# Reading a nanobody interface one swap at a time

The target is a blue (type 1) copper domain-containing protein from a Nitrosopumilales archaeon.

Target sequence: MDGSSEQGMPDYDPDVANVPKGHVVEWTNNDSMVHTVTSSIDFGETFDSGLLNSGEKFLISTNDLSLGAYEYMCIVHPWMVSTLVVEE

Starting nanobody (VHH), numbered sequentially along the chain: QVQLQESGGGLVQAGGSLRLSCAVSGIIFSEAFMYWYRQAPGKQRELVAIILPDGRTKYADSAKGRFTISRDNTKNTVYLQMDNLKPEDTAVYYCNAILDRVEYWGQGTQVTVSS

Predicted structure:
């Protein structure tokens, strides 16, 4: 799918990702340690990958998200914070 | 001065249970992210369980259904209840805390599960 975005680890790269609504976002854990992709404000109610081992991926469809900014973090490493922006 | 002191480790037969405790001082415990990790000889340290400041929990696949993390904010203590123990659970178990982007570690407690 041409509209896909990919986020790398061990830190989230990039710090802010702008994605059109309807596109799929993919995170890949490229680190040897476990991470999560967890929406920060609600501790994962909006999205939460659970524990991602090295090489594992997490995908969401932005069709299910309202327009706006979604801060997310790794709950294993709470200083790791980034933002997904869903835009038109 | 921040201290994390684990206790409750020991020798147990396979299928048995142990409860680990980690007493925390020197930080605002109710605001801390608390973790249990373990490290078997010759292996990398691995996450076992997480308990968030609001009490929500997450578990590594190896721990799901057998281990329960909990916290008691009145005693500044986090616990790991380990049930149905297996020899592969043999490791040093470490308490870990994160508050205000600062990470703190305990000294570890040995858990040995005999077959």
């Amino acid at each position: 799918m041409d509209g896909s975005s990919e986020q790398g680890m061990p830190d989230y790269d990039p710090d802010v990702a702008n994605v059109p609504k309807g596109h799929v976002v993919e995170w890949t854990n490229n680190d040897s340690m476990v991470h999560t992709v967890t929406s920060s404000i609600d501790f994962g109610e909006t999205f939460d990958s659970g524990l991602l081992n090295s090489g594992e991926k997490f995908l969401i469809s932005t069709n299910d998200l309202s327009l706006g900014a979604y801060e997310y973090m790794c709950i294993v490493h709470p200083w790791m914070v980034s933002t997904l922006v869903v835009e038109e | 001065q921040v201290q994390l002191q684990e206790s409750g480790g020991g020798l147990v037969q396979a299928g048995g249970s142990l409860r680990l405790s980690c007493a925390v001082s020197g930080i605002i415990f109710s605001e801390a992210f608390m973790y249990w990790y373990r490290q078997a000889p010759g292996k990398q340290r691995e996450l076992v369980a997480i308990i968030l400041p609001d009490g929500r929990t997450k578990y590594a696949d190896s721990a799901k259904g057998r281990f329960t993390i909990s916290r008691d904010n009145t005693k500044n203590t986090v616990y790991l209840q380990m049930d149905n123990l297996k020899p592969e659970d043999t490791a040093v178990y470490y308490c870990n805390a994160i508050l205000d982007r600062v990470e703190y570690w305990g000294q570890g407690t040995q858990v040995t599960v005999s077959s």

The structures and binding effects described here, however plausible, are computed predictions rather than measurements.

## The CDR1 and CDR2 side chains

Would Y59D, in the binder's CDR2, tighten or loosen the grip on the target?

Prediction: Neither, likely. A large aromatic side chain becomes a short acidic one, but neither version can be placed reliably on the target, so there are no contacts to compare. The starting design remains the current lead.

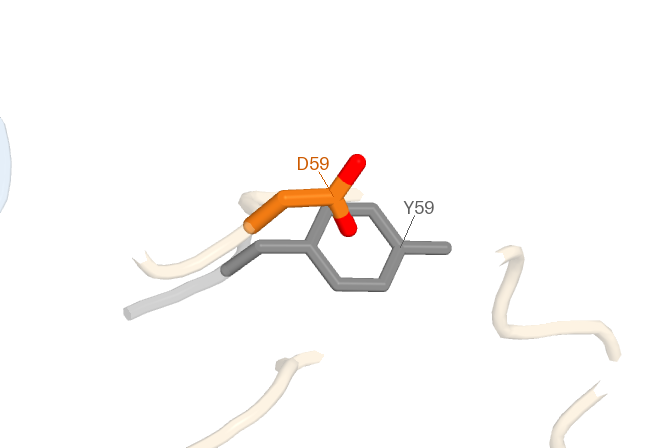
Y59D, with the old side chain in gray and the new in orange; target residues, blue in close-ups, are too distant to appear here. Only one of the repeated predictions is pictured each time, with dashes for its possible hydrogen bonds; some don't hold up in repeat predictions, and the text doesn't count them.

Does Y35I, in the binder's CDR1, help or hurt?

Prediction: It hurts. Isoleucine is hydrophobic but lacks tyrosine's ring and hydroxyl. With the binding geometry uncertain before and after, this trial cannot say which loss matters, and the swap is dropped.

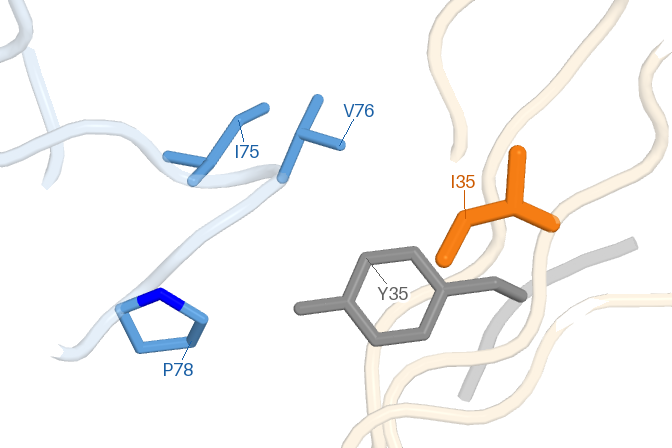
Y35I, shown with target residues I75, V76 and P78.

Would the Y35V variant bind less well than the current lead?

Prediction: Yes, less well. Valine branches close to the backbone, as isoleucine does, and is a carbon smaller. Small branched side chains may suit this position poorly, though there is no dependable model of the complex to show why.

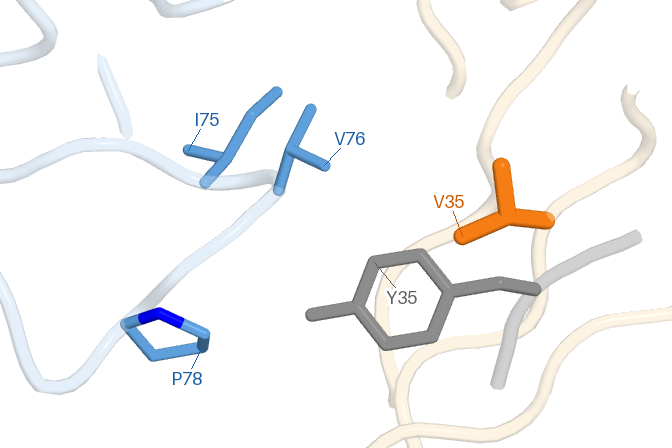
Y35V beside the target's I75, V76 and P78.

Does R56A, in CDR2, reduce the binder's affinity?

Prediction: No, affinity seems steady. Alanine removes a positive charge and most of a long side chain. The docking remains unresolved, so this says little about what arginine could do in a settled interface. The current lead keeps R56.

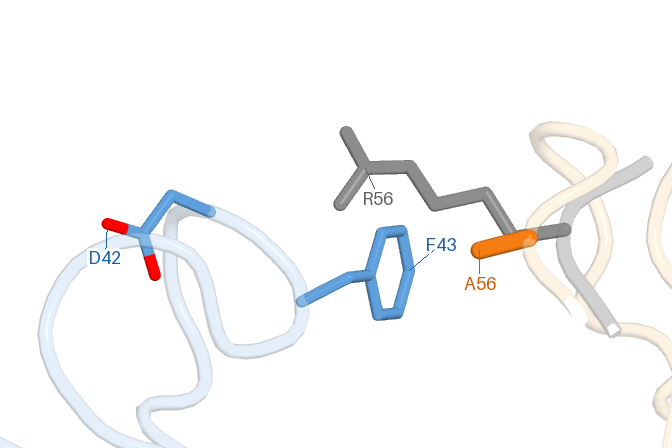
R56A, with D42 and F43 of the target.

Does F33Y, in CDR1, push the binder's affinity up or down?

Prediction: Neither direction, it seems. The swap keeps the aromatic ring and adds a hydroxyl at its tip. No clear binding mode emerges to show whether that group finds a partner, and F33 stays.

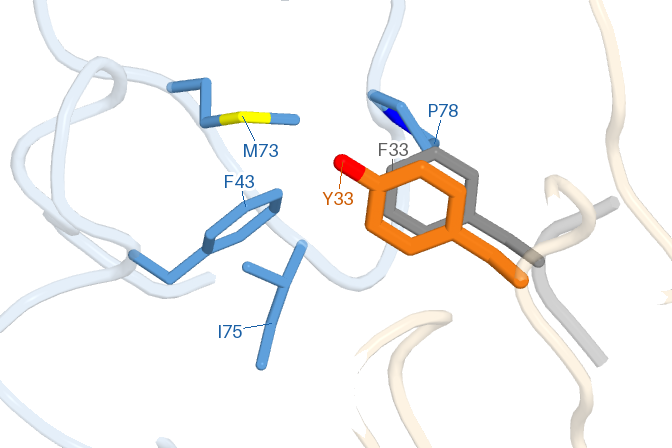
F33Y among target residues F43, M73, I75 and P78.

What is the binding consequence of R56I in CDR2?

Prediction: Essentially unaltered binding. A branched hydrocarbon does about as well as the flexible, charged arginine, echoing the alanine result. The nanobody's placement is still uncertain, and the swap is not kept.

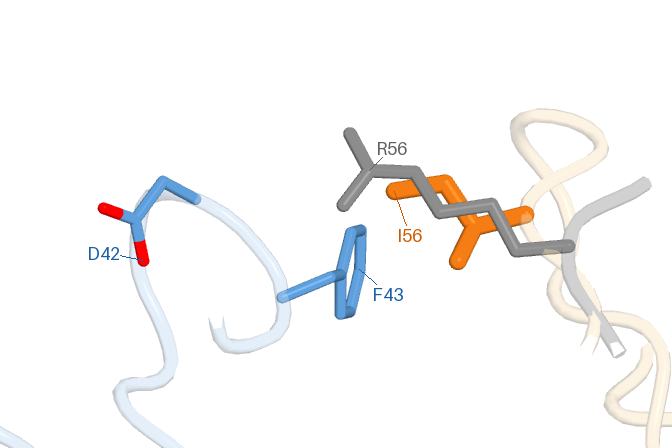
R56I, shown with target residues D42 and F43.

Would Y35T, in CDR1, tighten or loosen the binder's grip?

Prediction: Loosen it. Threonine offers a hydroxyl, as tyrosine does, but holds it much closer to the backbone. Without trustworthy contacts, we can only infer that a hydroxyl on a short side chain is not enough. Y35 stays.

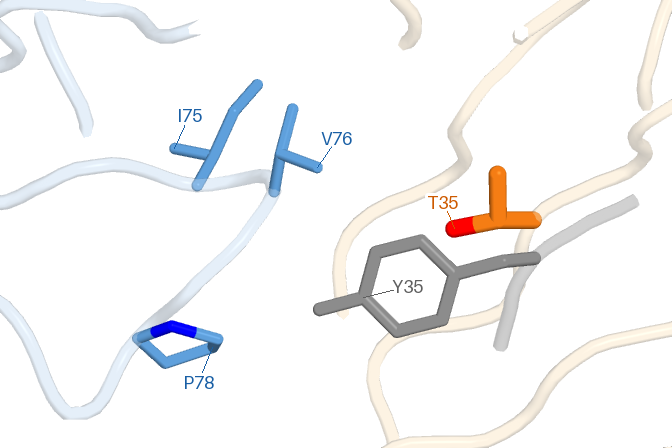
Y35T alongside I75, V76 and P78 of the target.

Does Y35F help or hurt at the same position?

Prediction: It hurts. Phenylalanine preserves the ring and removes only the hydroxyl, which suggests that the group contributes something. The complex is too poorly defined to identify a partner for it, and the swap is set aside.

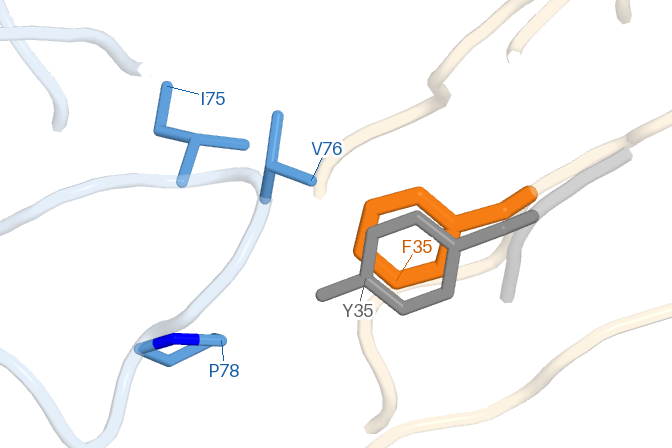
Y35F, with the target's I75, V76 and P78.

## Around the CDR loops

Would a variant with R101Q, in CDR3, bind less well than the current lead?

Prediction: No, about as well. Glutamine is fairly long and polar but neutral, so the positive charge seems dispensable at this stage. Neither version docks convincingly, and R101 is retained.

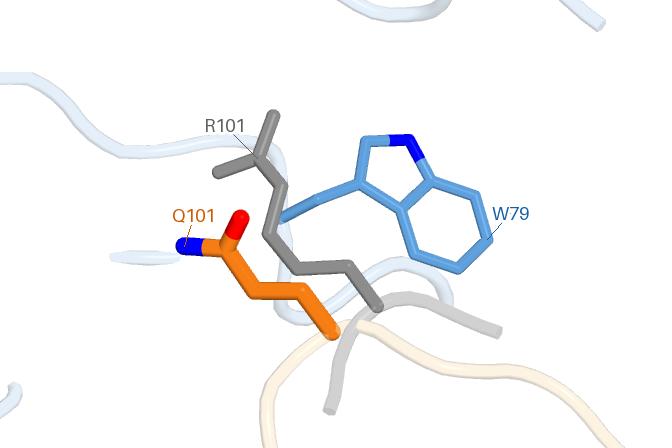
R101Q, shown with target residue W79.

Does R56F, in CDR2, reduce the binder's affinity?

Prediction: Yes, affinity seems to decrease. Since alanine and isoleucine are tolerated here, losing the charge is unlikely to be the whole cause. A rigid ring may be harder to accommodate, but no reliable structure confirms that. The swap is dropped.

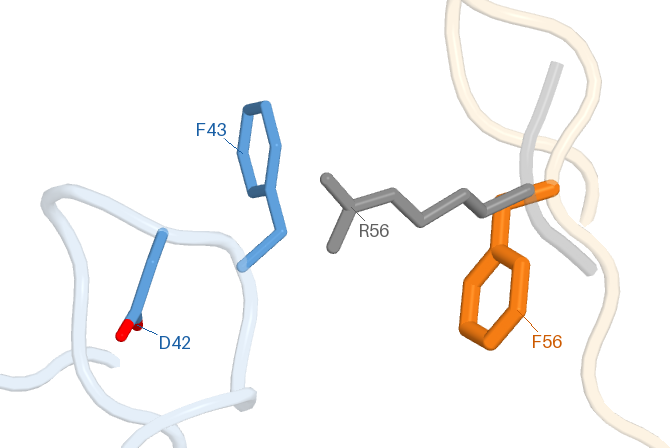
R56F beside the target's D42 and F43.

Does Y35W, in CDR1, push affinity up or down?

Prediction: Down. Tryptophan is aromatic and can donate a hydrogen bond, but it is bulkier than tyrosine and its donor points elsewhere. Exact shape may matter here, although the contacts remain unknown. The starting design is still the current lead.

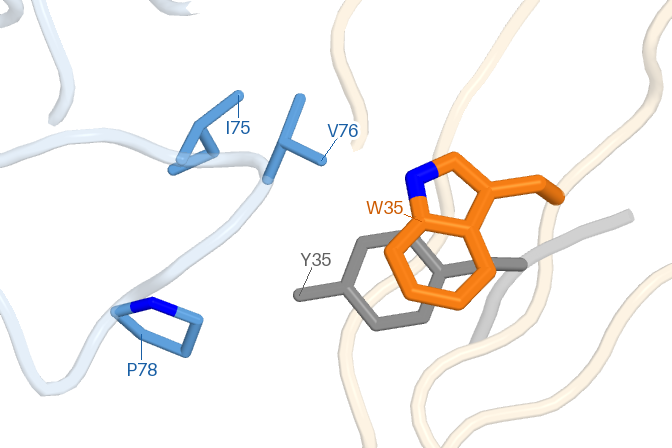
Y35W, with target residues I75, V76 and P78.

What does D54N, in the binder's CDR2, do to binding?

Prediction: It enhances binding. The nanobody now settles into a credible position on the target, with its N54 resting against target F43.

Asparagine is nearly the same size as aspartate but carries no charge. The target loop around F43 includes the acidic D42 and E45, so a reasonable inference is that the swap relieves repulsion between like charges. D54N is carried forward into the current lead.

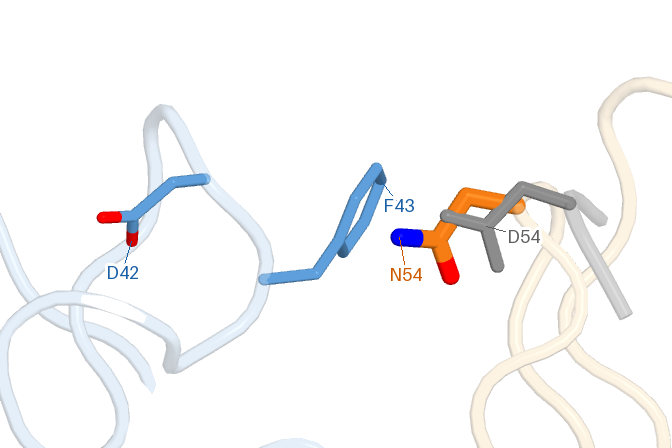
D54N, shown with D42 and F43 of the target.

Would E103S, in CDR3, tighten or loosen the binder's grip?

Prediction: Neither, likely. Neither glutamate nor serine makes a lasting contact with the target from here. This swap also removes a negative charge, so the contrast with D54N suggests that location matters more than the nanobody's net charge. E103 stays.

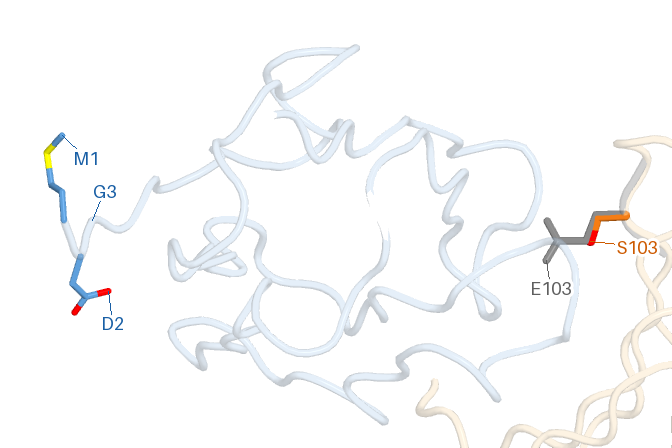
E103S, with target residues M1, D2 and G3.

## CDR1 and the target's I75 loop

With D54N in place, does Y35F help or hurt?

Prediction: It hurts a great deal. In the current lead, the binder's Y35 hydrogen-bonds to the backbone of target I75 and leans against target V76. With phenylalanine, the nanobody no longer has a well-defined position on the target.

Only the hydroxyl has gone, so that hydrogen bond is probably an anchor. This would also fit the other swaps here: isoleucine and valine have no side-chain donor, threonine is too short, and tryptophan has a different geometry. The current lead keeps Y35.

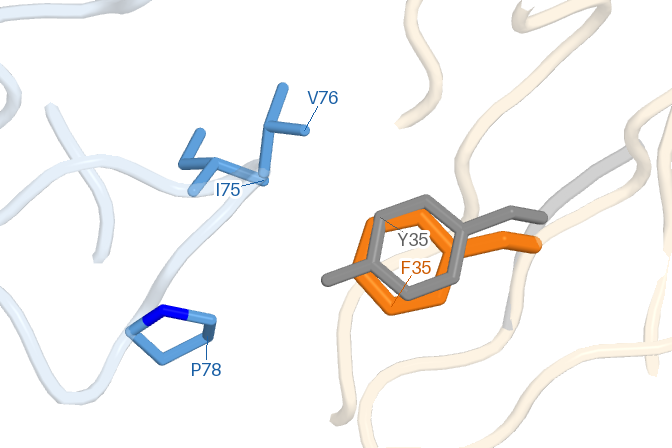
Y35F in the D54N background, beside the target's I75, V76 and P78.

Would a variant with F33I, also in CDR1, bind less well than the current lead?

Prediction: No, about as well. The binder's F33 touches target F43, M73 and P78, whereas the smaller isoleucine reaches only P78. Binder R56 also loses its packing against target F43, and binder R101 parts from target W79.

In exchange, binder N54 gains hydrogen bonds to the backbone of target D42 and F43, and binder K58 meets target L51. The gains and losses may roughly cancel. The swap is not adopted.

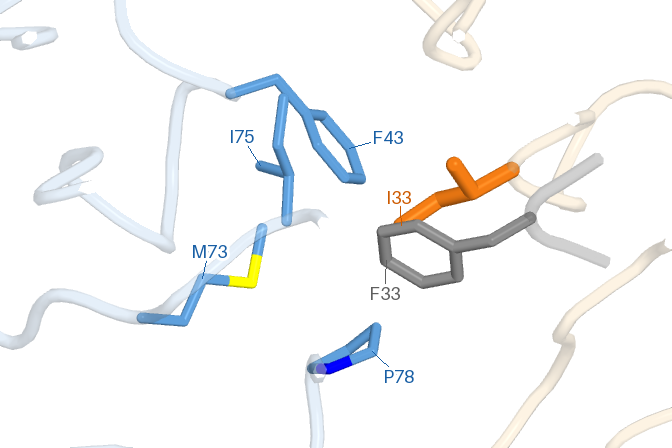
F33I among F43, M73, I75 and P78 of the target.

## The target surface around D48 and F43

Does K58H, in CDR2, reduce the binder's affinity?

Prediction: No, affinity seems to increase sharply. Lysine forms a salt bridge with target D48 and lies against target I75. Histidine keeps both partners, now engaging D48 through a hydrogen bond, and adds packing against target G50 and L51. Nearby, binder R56 stops packing against target F43.

This patch places an acid beside hydrophobic residues, and histidine's flat, polar ring plausibly serves both better than a flexible lysine. Giving up a salt bridge need not be costly, since water competes strongly for charged groups. K58H joins D54N in the current lead.

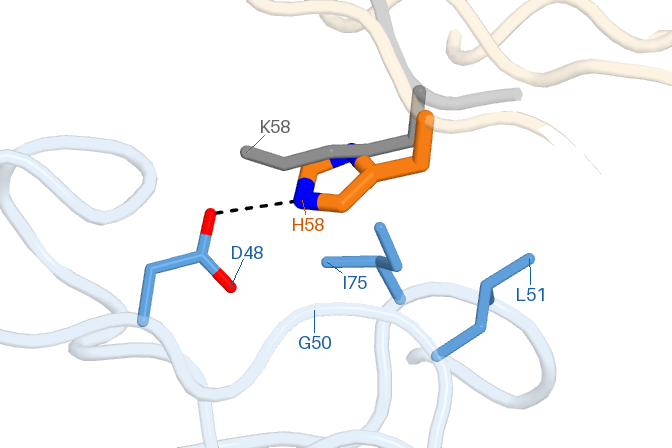
K58H, shown with target residues D48, G50, L51 and I75.

Does F33M, in CDR1, push the binder's affinity up or down?

Prediction: Up. In the current lead, F33 contacts target F43, M73, I75 and P78, of which methionine retains F43 and P78. Binder N54 gains a hydrogen bond to target E45 and gives up its packing against F43, while binder R56 loses a hydrogen bond to the F43 backbone.

These contacts do not fully explain the gain. Methionine's long, flexible chain may keep hold of target F43, which isoleucine misses, while letting CDR2 settle in a way that the rings of phenylalanine and tyrosine do not. That is tentative, because those swaps are tested in different backgrounds. F33M is kept.

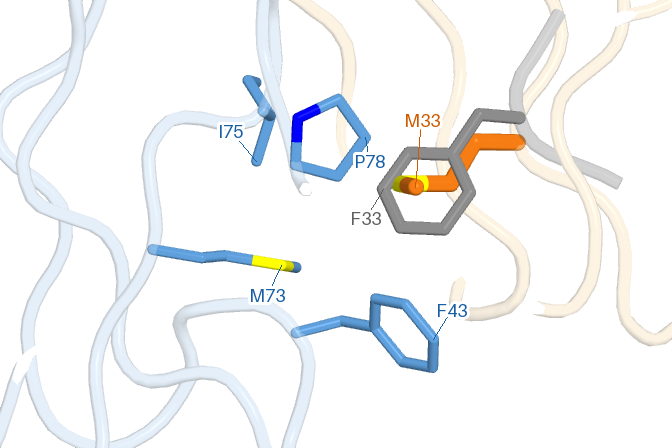
F33M, with the target's F43, M73, I75 and P78.

## The whole interface

The best design combines D54N, K58H and F33M. It is predicted to bind far better than the starting nanobody, and its interface is modelled with confidence.

Final sequence: QVQLQESGGGLVQAGGSLRLSCAVSGIIFSEAMMYWYRQAPGKQRELVAIILPNGRTHYADSAKGRFTISRDNTKNTVYLQMDNLKPEDTAVYYCNAILDRVEYWGQGTQVTVSS

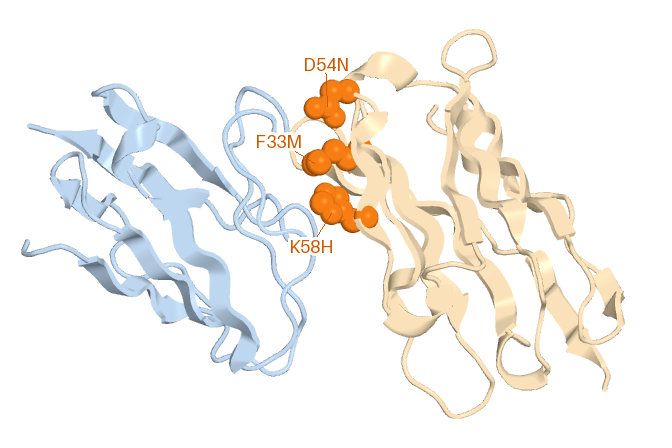
The final complex, with the target in pale blue, the binder in pale orange and the side chains changed by F33M, D54N and K58H as orange spheres.

The predictions favor a binder that covers the target's hydrophobic F43, L51, I75 and P78 while offering polar partners to the acids beside them. At binder position 35 they favor tyrosine, whose hydroxyl reaches the backbone of target I75. At 54 they favor neutral asparagine, which in the final model hydrogen-bonds to target E45 and the backbone of D42 and F43. At 58, histidine combines a hydrogen bond to target D48 with packing against L51 and I75. At 33, flexible, hydrophobic methionine spans target F43 and P78.

Other binder residues support these in the model, though no swap tests them: L47 meets target L51, I50 and L52 cover target I75, L52 and P53 touch target F43, I98 rests on target P78, and D61 hydrogen-bonds to target N53. Binder R56 ends up in a salt bridge with target D48, so its early tolerance of alanine and isoleucine may no longer hold.

The swaps tried at binder positions 59, 101 and 103 make little predicted difference. What the predictions argue against is a negative charge at 54, phenylalanine at 56 and, above all, replacing Y35, even with something as similar as phenylalanine.